User: The target is the gamma subunit of the toluene-4-monooxygenase hydroxylase.

Target sequence: MSAFPVHAAFEKDFLVQLVVVDLNDSMDQVAEKVAYHCVNRRVAPREGVMRVRKHRSTELFPRDMTIAESGLNPTEVIDVVFEE

Starting nanobody: AVQLQASGGGFVQPGGSLRLSCAASGFTSGILDMGWFRQAPGKEREFVSAIYWEGGTTYYADSVKGRFTISRDNSKNTVYLQMNSLRAEDTATYYCAAVGSYYDDDGRLDIERYWGQGTQVTVSS

Predicted structure:
């Protein structure tokens, strides 16, 4: 398992968190790991599908795409946003 | 204007060592991390190492763990990459990179990735 650090901006969070994910994590798993650091701390829980994108990108990564497949590099900035 | 000035590249034999340095200037807010990427001809740019500014946590690509050490100068916005036991596959252009925060025109805090110009490292007999 390879540590893969990202800077994550969770929707409605006022901080960007350093979150360590794995190359084999799907984007759904990345979103859950990011949410773990933010929800019930600075951000209230919310229902809905979470999606991942490169910071400020208009294009969302497919939910089942892995970090390894995404072309992301360690230390890259990503957003986690709610689709609905 | 933000600038990242990398230096220390060169020509070295396999098994040798080099030390890269990168000085950051022009940041008006905070640096979140600094580090190194590299790109060999015909290959995509790849992550090498980074040091997180708060707390000093380090990360390394698997291919360089145990051979490369990233460090920073406690008194300035400078990072170093000590590269030991160099191999031919380490030959690449090495790019200093940083992630920093800034305030946009609306006064909101955002973050941006910055790149320095490359410095060439060549490992060959």
């Amino acid at each position: 398992m390879s540590a893969f650090p990202v800077h994550a901006a969770f929707e409605k969070d006022f901080l960007v968190q350093l979150v360590v994910v794995d190359l084999n994590d799907s984007m759904d798993q990345v979103a859950e790991k990011v949410a773990y650091h933010c929800v019930n701390r600075r951000v209230a829980p919310r229902e809905g599908v979470m999606r991942v994108r490169k910071h400020r990108s208009t294009e969302l990564f497919p939910r089942d795409m892995t970090i390894a497949e995404s072309g992301l590099n360690p230390t890259e900035v990503i957003d986690v946003v709610f689709e609905e | 204007a933000v600038q990242l000035q990398a230096s220390g590249g060169g020509f070295v034999q396999p098994g040798g060592s080099l030390r890269l340095s990168c000085a950051a200037s022009g940041f008006t807010s905070g640096i979140l991390d600094m580090g190194w990427f590299r790109q060999a001809p015909g290959k995509e740019r790849e992550f090498v190492s980074a040091i997180y500014w708060e707390g000093g946590t380090t990360y390394y690509a698997d291919s360089v763990k145990g051979r490369f050490t990233i460090s920073r100068d406690n008194s300035k916005n400078t990072v170093y990459l000590q590269m030991n036991s160099l191999r031919a596959e380490d030959t690449a252009t090495y790019y200093c990179a940083a992630v920093g925060s800034y305030y946009d025109d609306d006064g909101r805090l955002d973050i941006e990735r910055y790149w320095g110009q490359g410095t060439q490292v060549t490992v060959s007999s």

Reply: Every structure and outcome here is a model's prediction, not an experimental result.

User: Numbering each chain sequentially, the binder's CDR1 residue Leu32 rests against target His7. What is the expected outcome of Leu32 to Ser?

Reply: Probably diminished binding, so the starting design remains the template. No reliable pose emerges, but serine may be too small to cover the histidine ring.

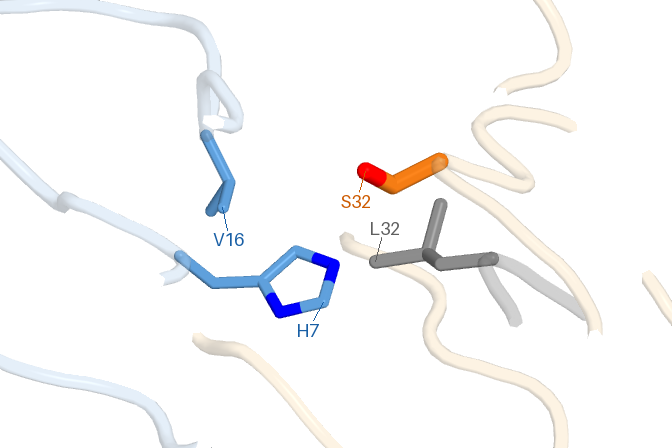
Leu32 to Ser near target His7 and Val16, with the old side chain gray, the new one orange and the target blue. Throughout, dashed lines are the polar contacts of just the one model drawn; a bond that most other predictions lack is treated as absent in the text.

User: In CDR2, Tyr52 touches target His7 and Leu18. Is Tyr52 to Phe favourable?

Reply: Yes, it is predicted to be, and it enters the template. Phe52 keeps both contacts and adds target Pro5 and Thr75. Without the hydroxyl, the ring probably fits this largely nonpolar patch better.

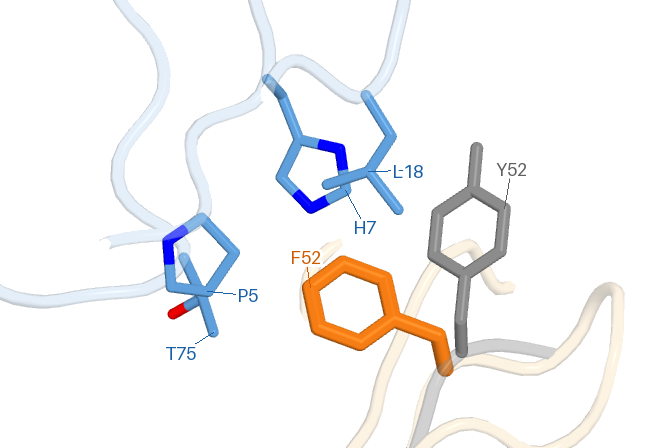
Tyr52 to Phe among target Pro5, His7, Leu18 and Thr75.

User: With that ring touching four target residues, predict the consequence of Phe52 to Gly.

Reply: Probably much weaker engagement, so Phe52 stays. Glycine only grazes target Leu18, and the pose shifts. CDR1 finds new contacts, but binder Leu32, Asp33 and Phe37 leave target His7, Thr75 and Asn73, respectively. The ring seems to anchor the binder's orientation.

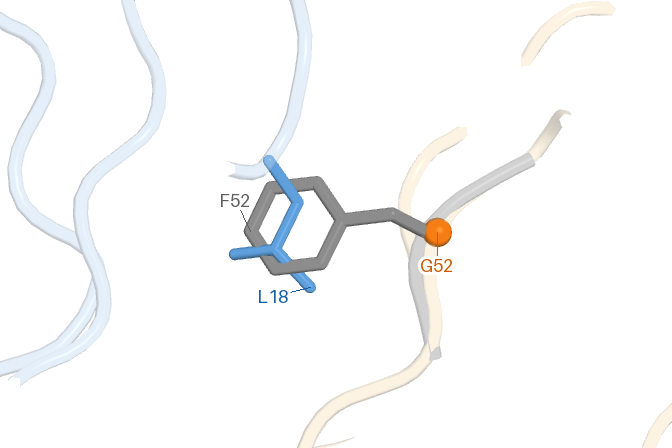
Phe52 to Gly near target Leu18, with the old binder laid onto the new pose.

User: In CDR3, Ile111 lies against target Val16 and Val77. Is Ile111 to Ala neutral?

Reply: No, it is predicted to be beneficial and is carried forward. Alanine still touches both valines. Binder Arg108 now meets target Phe14, while binder Leu109 forms a backbone hydrogen bond with Phe14 and touches target Leu15. The smaller side chain may let the loop settle closer.

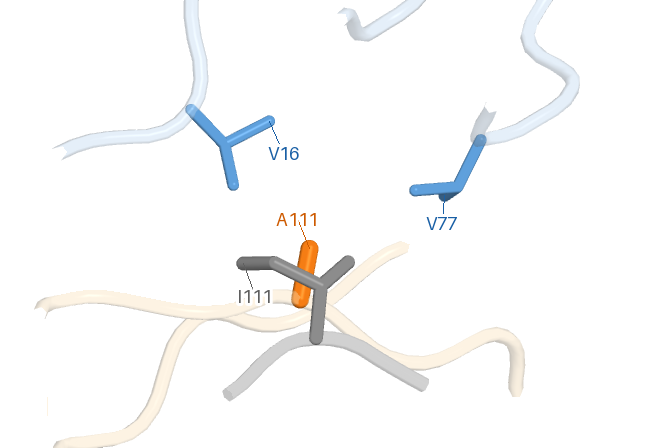
Ile111 to Ala beside target Val16 and Val77.

User: CDR3's Tyr103 has no steady target contact. What is expected from Tyr103 to Leu?

Reply: Probably unchanged binding, and the template keeps tyrosine. Leucine makes no lasting contact either, which likely explains the indifference.

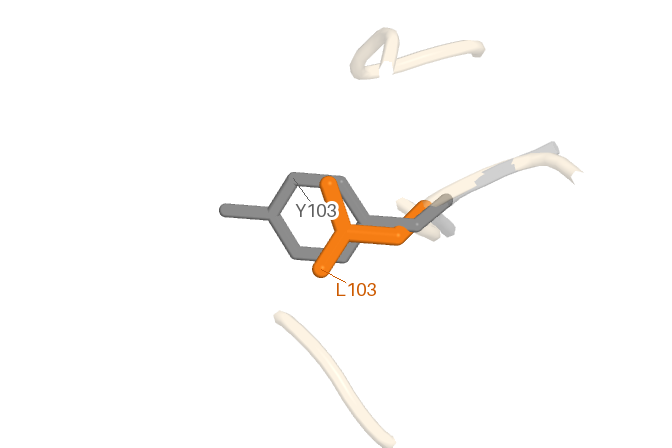
Tyr103 to Leu, with no target residue close enough to draw.

User: This round combines Leu32 to Arg, Gly55 to Ile and Thr57 to Phe. Leu32 touches target His7, while the two CDR2 residues have no steady contact. Is the combination favourable?

Reply: Yes, the prediction is favourable, and all three join the template. Arg32 lies along target His7 and Val16, hydrogen bonding to the histidine and the valine's backbone. Ile55 just brushes target Leu18, and Phe57 finds no stable partner. Arginine's long chain and polar tip offer a plausible explanation, but this round isolates no single mutation.

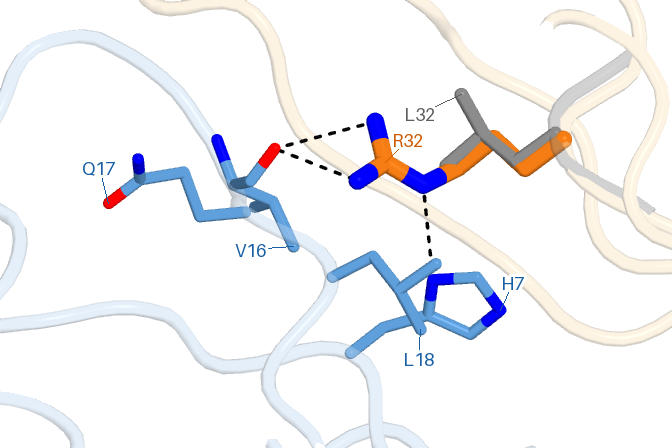
Leu32 to Arg near target His7, Val16, Gln17 and Leu18.

User: CDR3's Asp110 hydrogen bonds to target His55 and forms a salt bridge with target Arg56. Predict the consequence of Asp110 to Phe.

Reply: Probably weaker engagement, so aspartate stays. Phenylalanine only skims His55, and its uncharged ring presumably cannot make up for the two polar interactions.

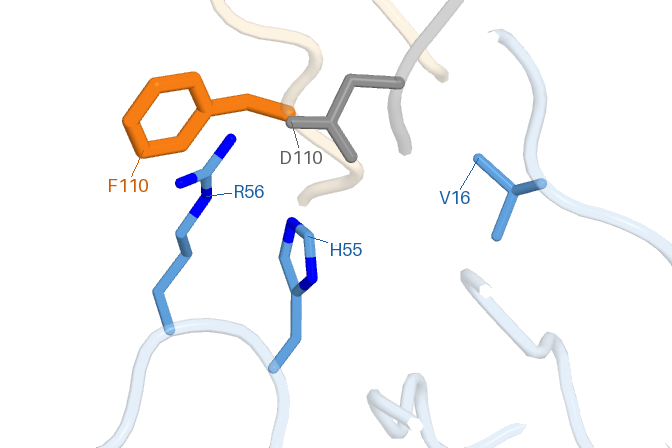
Asp110 to Phe near target Val16, His55 and Arg56.

User: CDR1's Asp33 hydrogen bonds to target His7 and touches target Thr75. Is Asp33 to Ser neutral?

Reply: No, it is predicted to be detrimental and is dropped. Serine keeps the hydrogen bond but loses Thr75, suggesting that aspartate's reach, and perhaps its charge, matters.

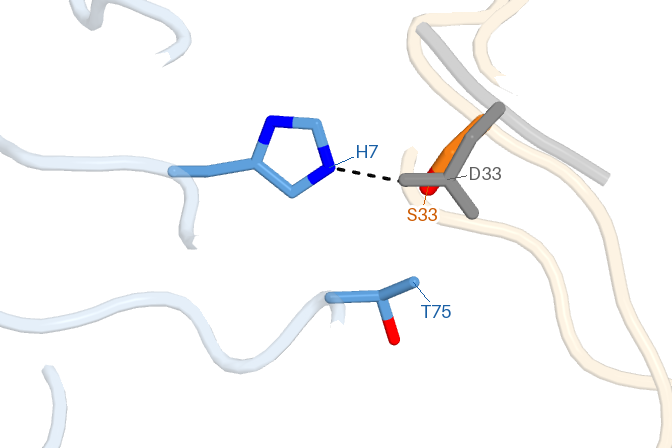
Asp33 to Ser beside target His7 and Thr75.

User: CDR3's Tyr102 hydrogen bonds to target Arg56. What outcome is expected for Tyr102 to Glu?

Reply: Probably greatly diminished binding, so tyrosine stays. Although its charge complements arginine, glutamate makes no steady contact. A few contacts appear elsewhere, but binder Arg108 and Leu109 lose their hold on target Phe14 and Leu15. Tyrosine may both reach Arg56 and support the loop's shape.

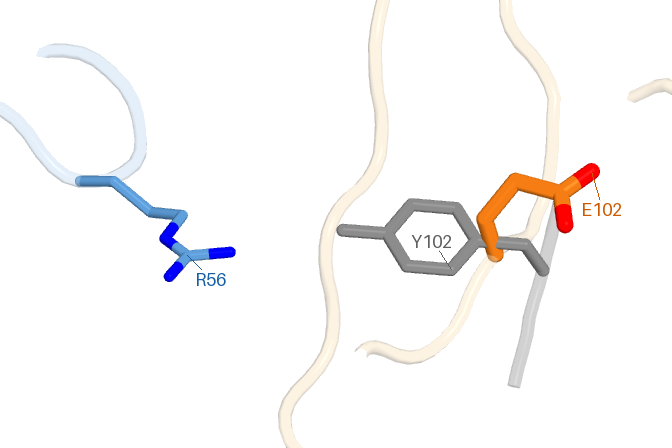
Tyr102 to Glu near target Arg56.

User: Binder Arg108 leans on target Phe14. Is Arg108 to His favourable?

Reply: It is predicted to be neither favourable nor harmful, and the template stands. Histidine also meets Phe14, so either side chain apparently supplies enough surface.

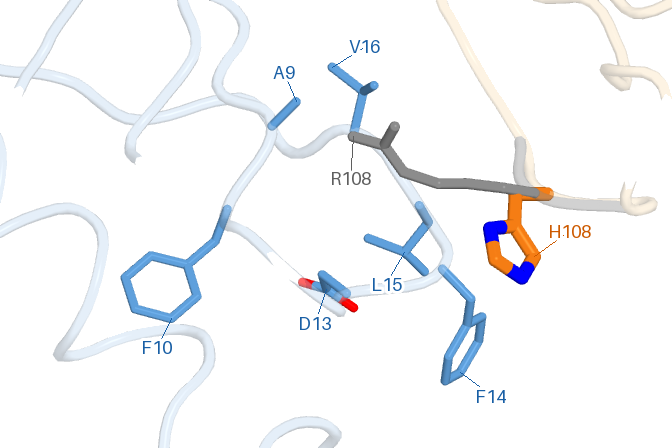
Arg108 to His near target Asp13, Phe14 and Leu15.

User: Binder Ala111 sits against target Val16 and Val77. Predict the consequence of Ala111 to Glu.

Reply: Probably far weaker engagement, so alanine stays. Glutamate touches only Val16. Binder Arg32 loses its packing against target His7 and Val16, and binder Leu109 its backbone bond to target Phe14. A larger, charged group likely suits this tight, greasy spot poorly.

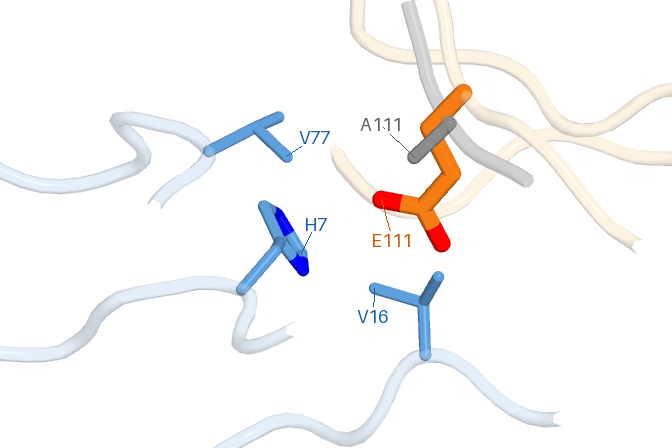
Ala111 to Glu near target His7, Val16 and Val77.

User: Binder Arg32 contacts target His7 and Val16, Asp33 meets target His7 and Thr75, and Arg108 touches target Phe14. Is combining Arg32 to Leu, Asp33 to Glu and Arg108 to Asn neutral?

Reply: No, it is predicted to be highly detrimental, and none is kept. Leu32 scarcely reaches His7, Glu33 touches both its partners without the hydrogen bond, and Asn108 retains Phe14. Despite some gains elsewhere, binder Leu109 loses its backbone bond to Val16. The missing CDR1 hydrogen bonds may be responsible, though the mutations' effects cannot be separated.

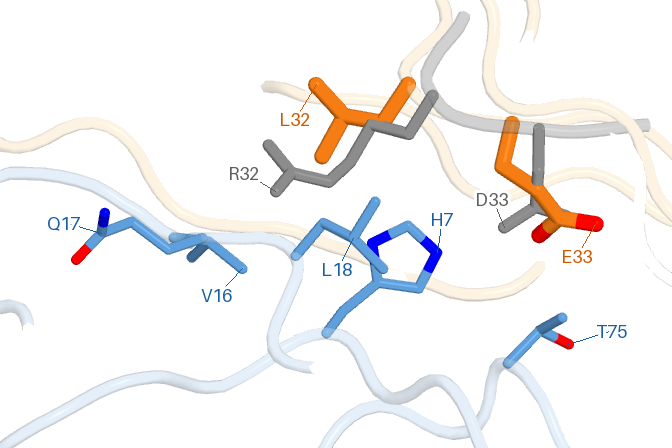
Arg32 to Leu and Asp33 to Glu near target His7, Val16 and Thr75.

User: Returning to binder Arg108 on target Phe14, what is expected from Arg108 to Lys?

Reply: Probably unchanged binding, so arginine remains. Lysine preserves the contact, again suggesting a tolerant position.

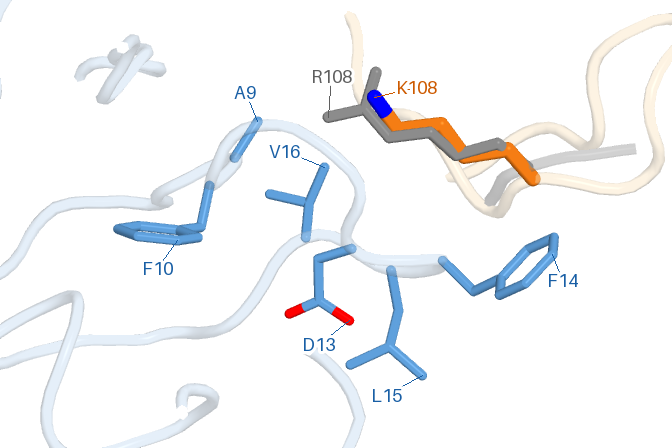
Arg108 to Lys near target Asp13, Phe14 and Leu15.

User: Is Ala111 to Gln favourable, where the binder meets target Val16 and Val77?

Reply: No, it is predicted to be very unfavourable and is discarded. Glutamine touches both valines, but binder Arg32 stops packing against target His7, and binder Arg108 and Leu109 lose their contacts with target Phe14. Since glutamine is uncharged, bulk or polarity seems enough to disturb the interface.

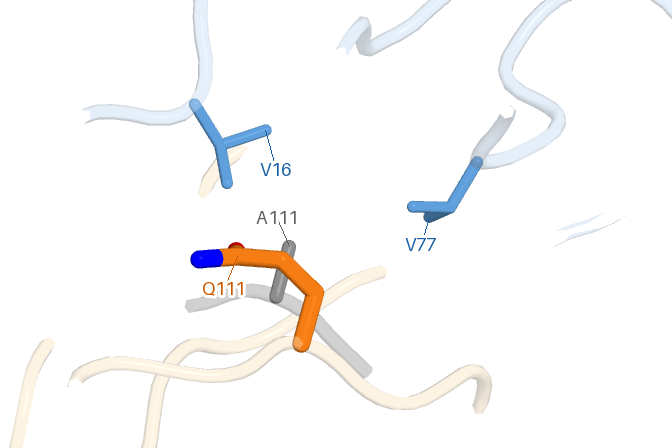
Ala111 to Gln beside target Val16 and Val77.

User: Binder Leu109 pairs its backbone with those of target Phe14 and Val16 and touches target Leu15. Predict the consequence of Leu109 to Val.

Reply: Probably no change in engagement, and leucine stays. Valine loses the Val16 bond but keeps the Phe14 bond and the nonpolar contact with Leu15, which appear sufficient.

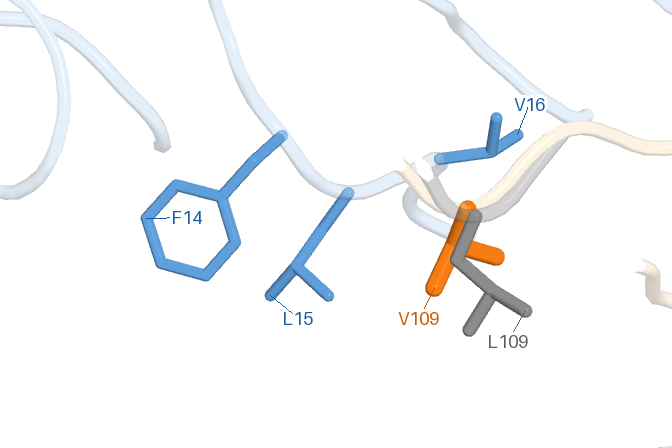
Leu109 to Val alongside target Phe14, Leu15 and Val16.

User: CDR2's Tyr59 touches target Ala3, Pro5 and Pro74 and hydrogen bonds to Ala3's backbone. Is Tyr59 to Ile neutral?

Reply: Yes, it is predicted to be neutral, leaving the template unchanged. Isoleucine gives up Ala3 but retains both prolines, so nonpolar contact with them is probably what counts.

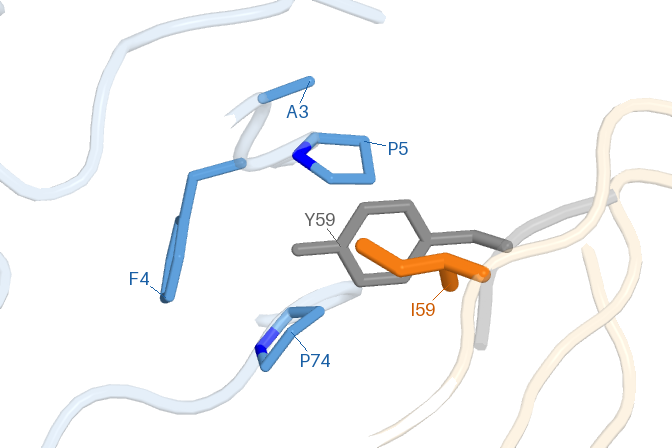
Tyr59 to Ile near target Ala3, Phe4, Pro5 and Pro74.

User: Which design is best overall?

Reply: The template carrying Leu32 to Arg, Tyr52 to Phe, Gly55 to Ile, Thr57 to Phe and Ile111 to Ala. It is predicted to be far better than the start, with moderate confidence in its interface.

Final sequence: AVQLQASGGGFVQPGGSLRLSCAASGFTSGIRDMGWFRQAPGKEREFVSAIFWEIGFTYYADSVKGRFTISRDNSKNTVYLQMNSLRAEDTATYYCAAVGSYYDDDGRLDAERYWGQGTQVTVSS

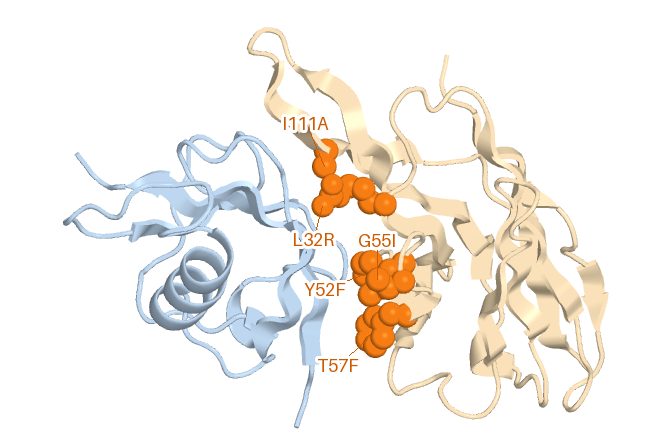
The final complex, with the target pale blue, the binder pale orange and the changed side chains as orange spheres.

User: What does this target want from a binder?

Reply: Around target His7, the predictions favour phenylalanine at binder position 52, aspartate at 33 and probably a hydrogen-bonding arginine at 32, although that arginine is never assessed alone. Against target Val16 and Val77, they favour a small, nonpolar alanine at 111, which seems to let CDR3 pair with the target backbone. Target Arg56 is best served by binder Tyr102 and the acidic Asp110.

There is latitude at binder position 103, at 108 for histidine or lysine, and at 59 and 109 for the nonpolar replacements tried. The predictions argue against removing the ring at 52, putting serine at 32 or 33, trading Tyr102 for glutamate or Asp110 for phenylalanine, and placing a larger, polar side chain at 111.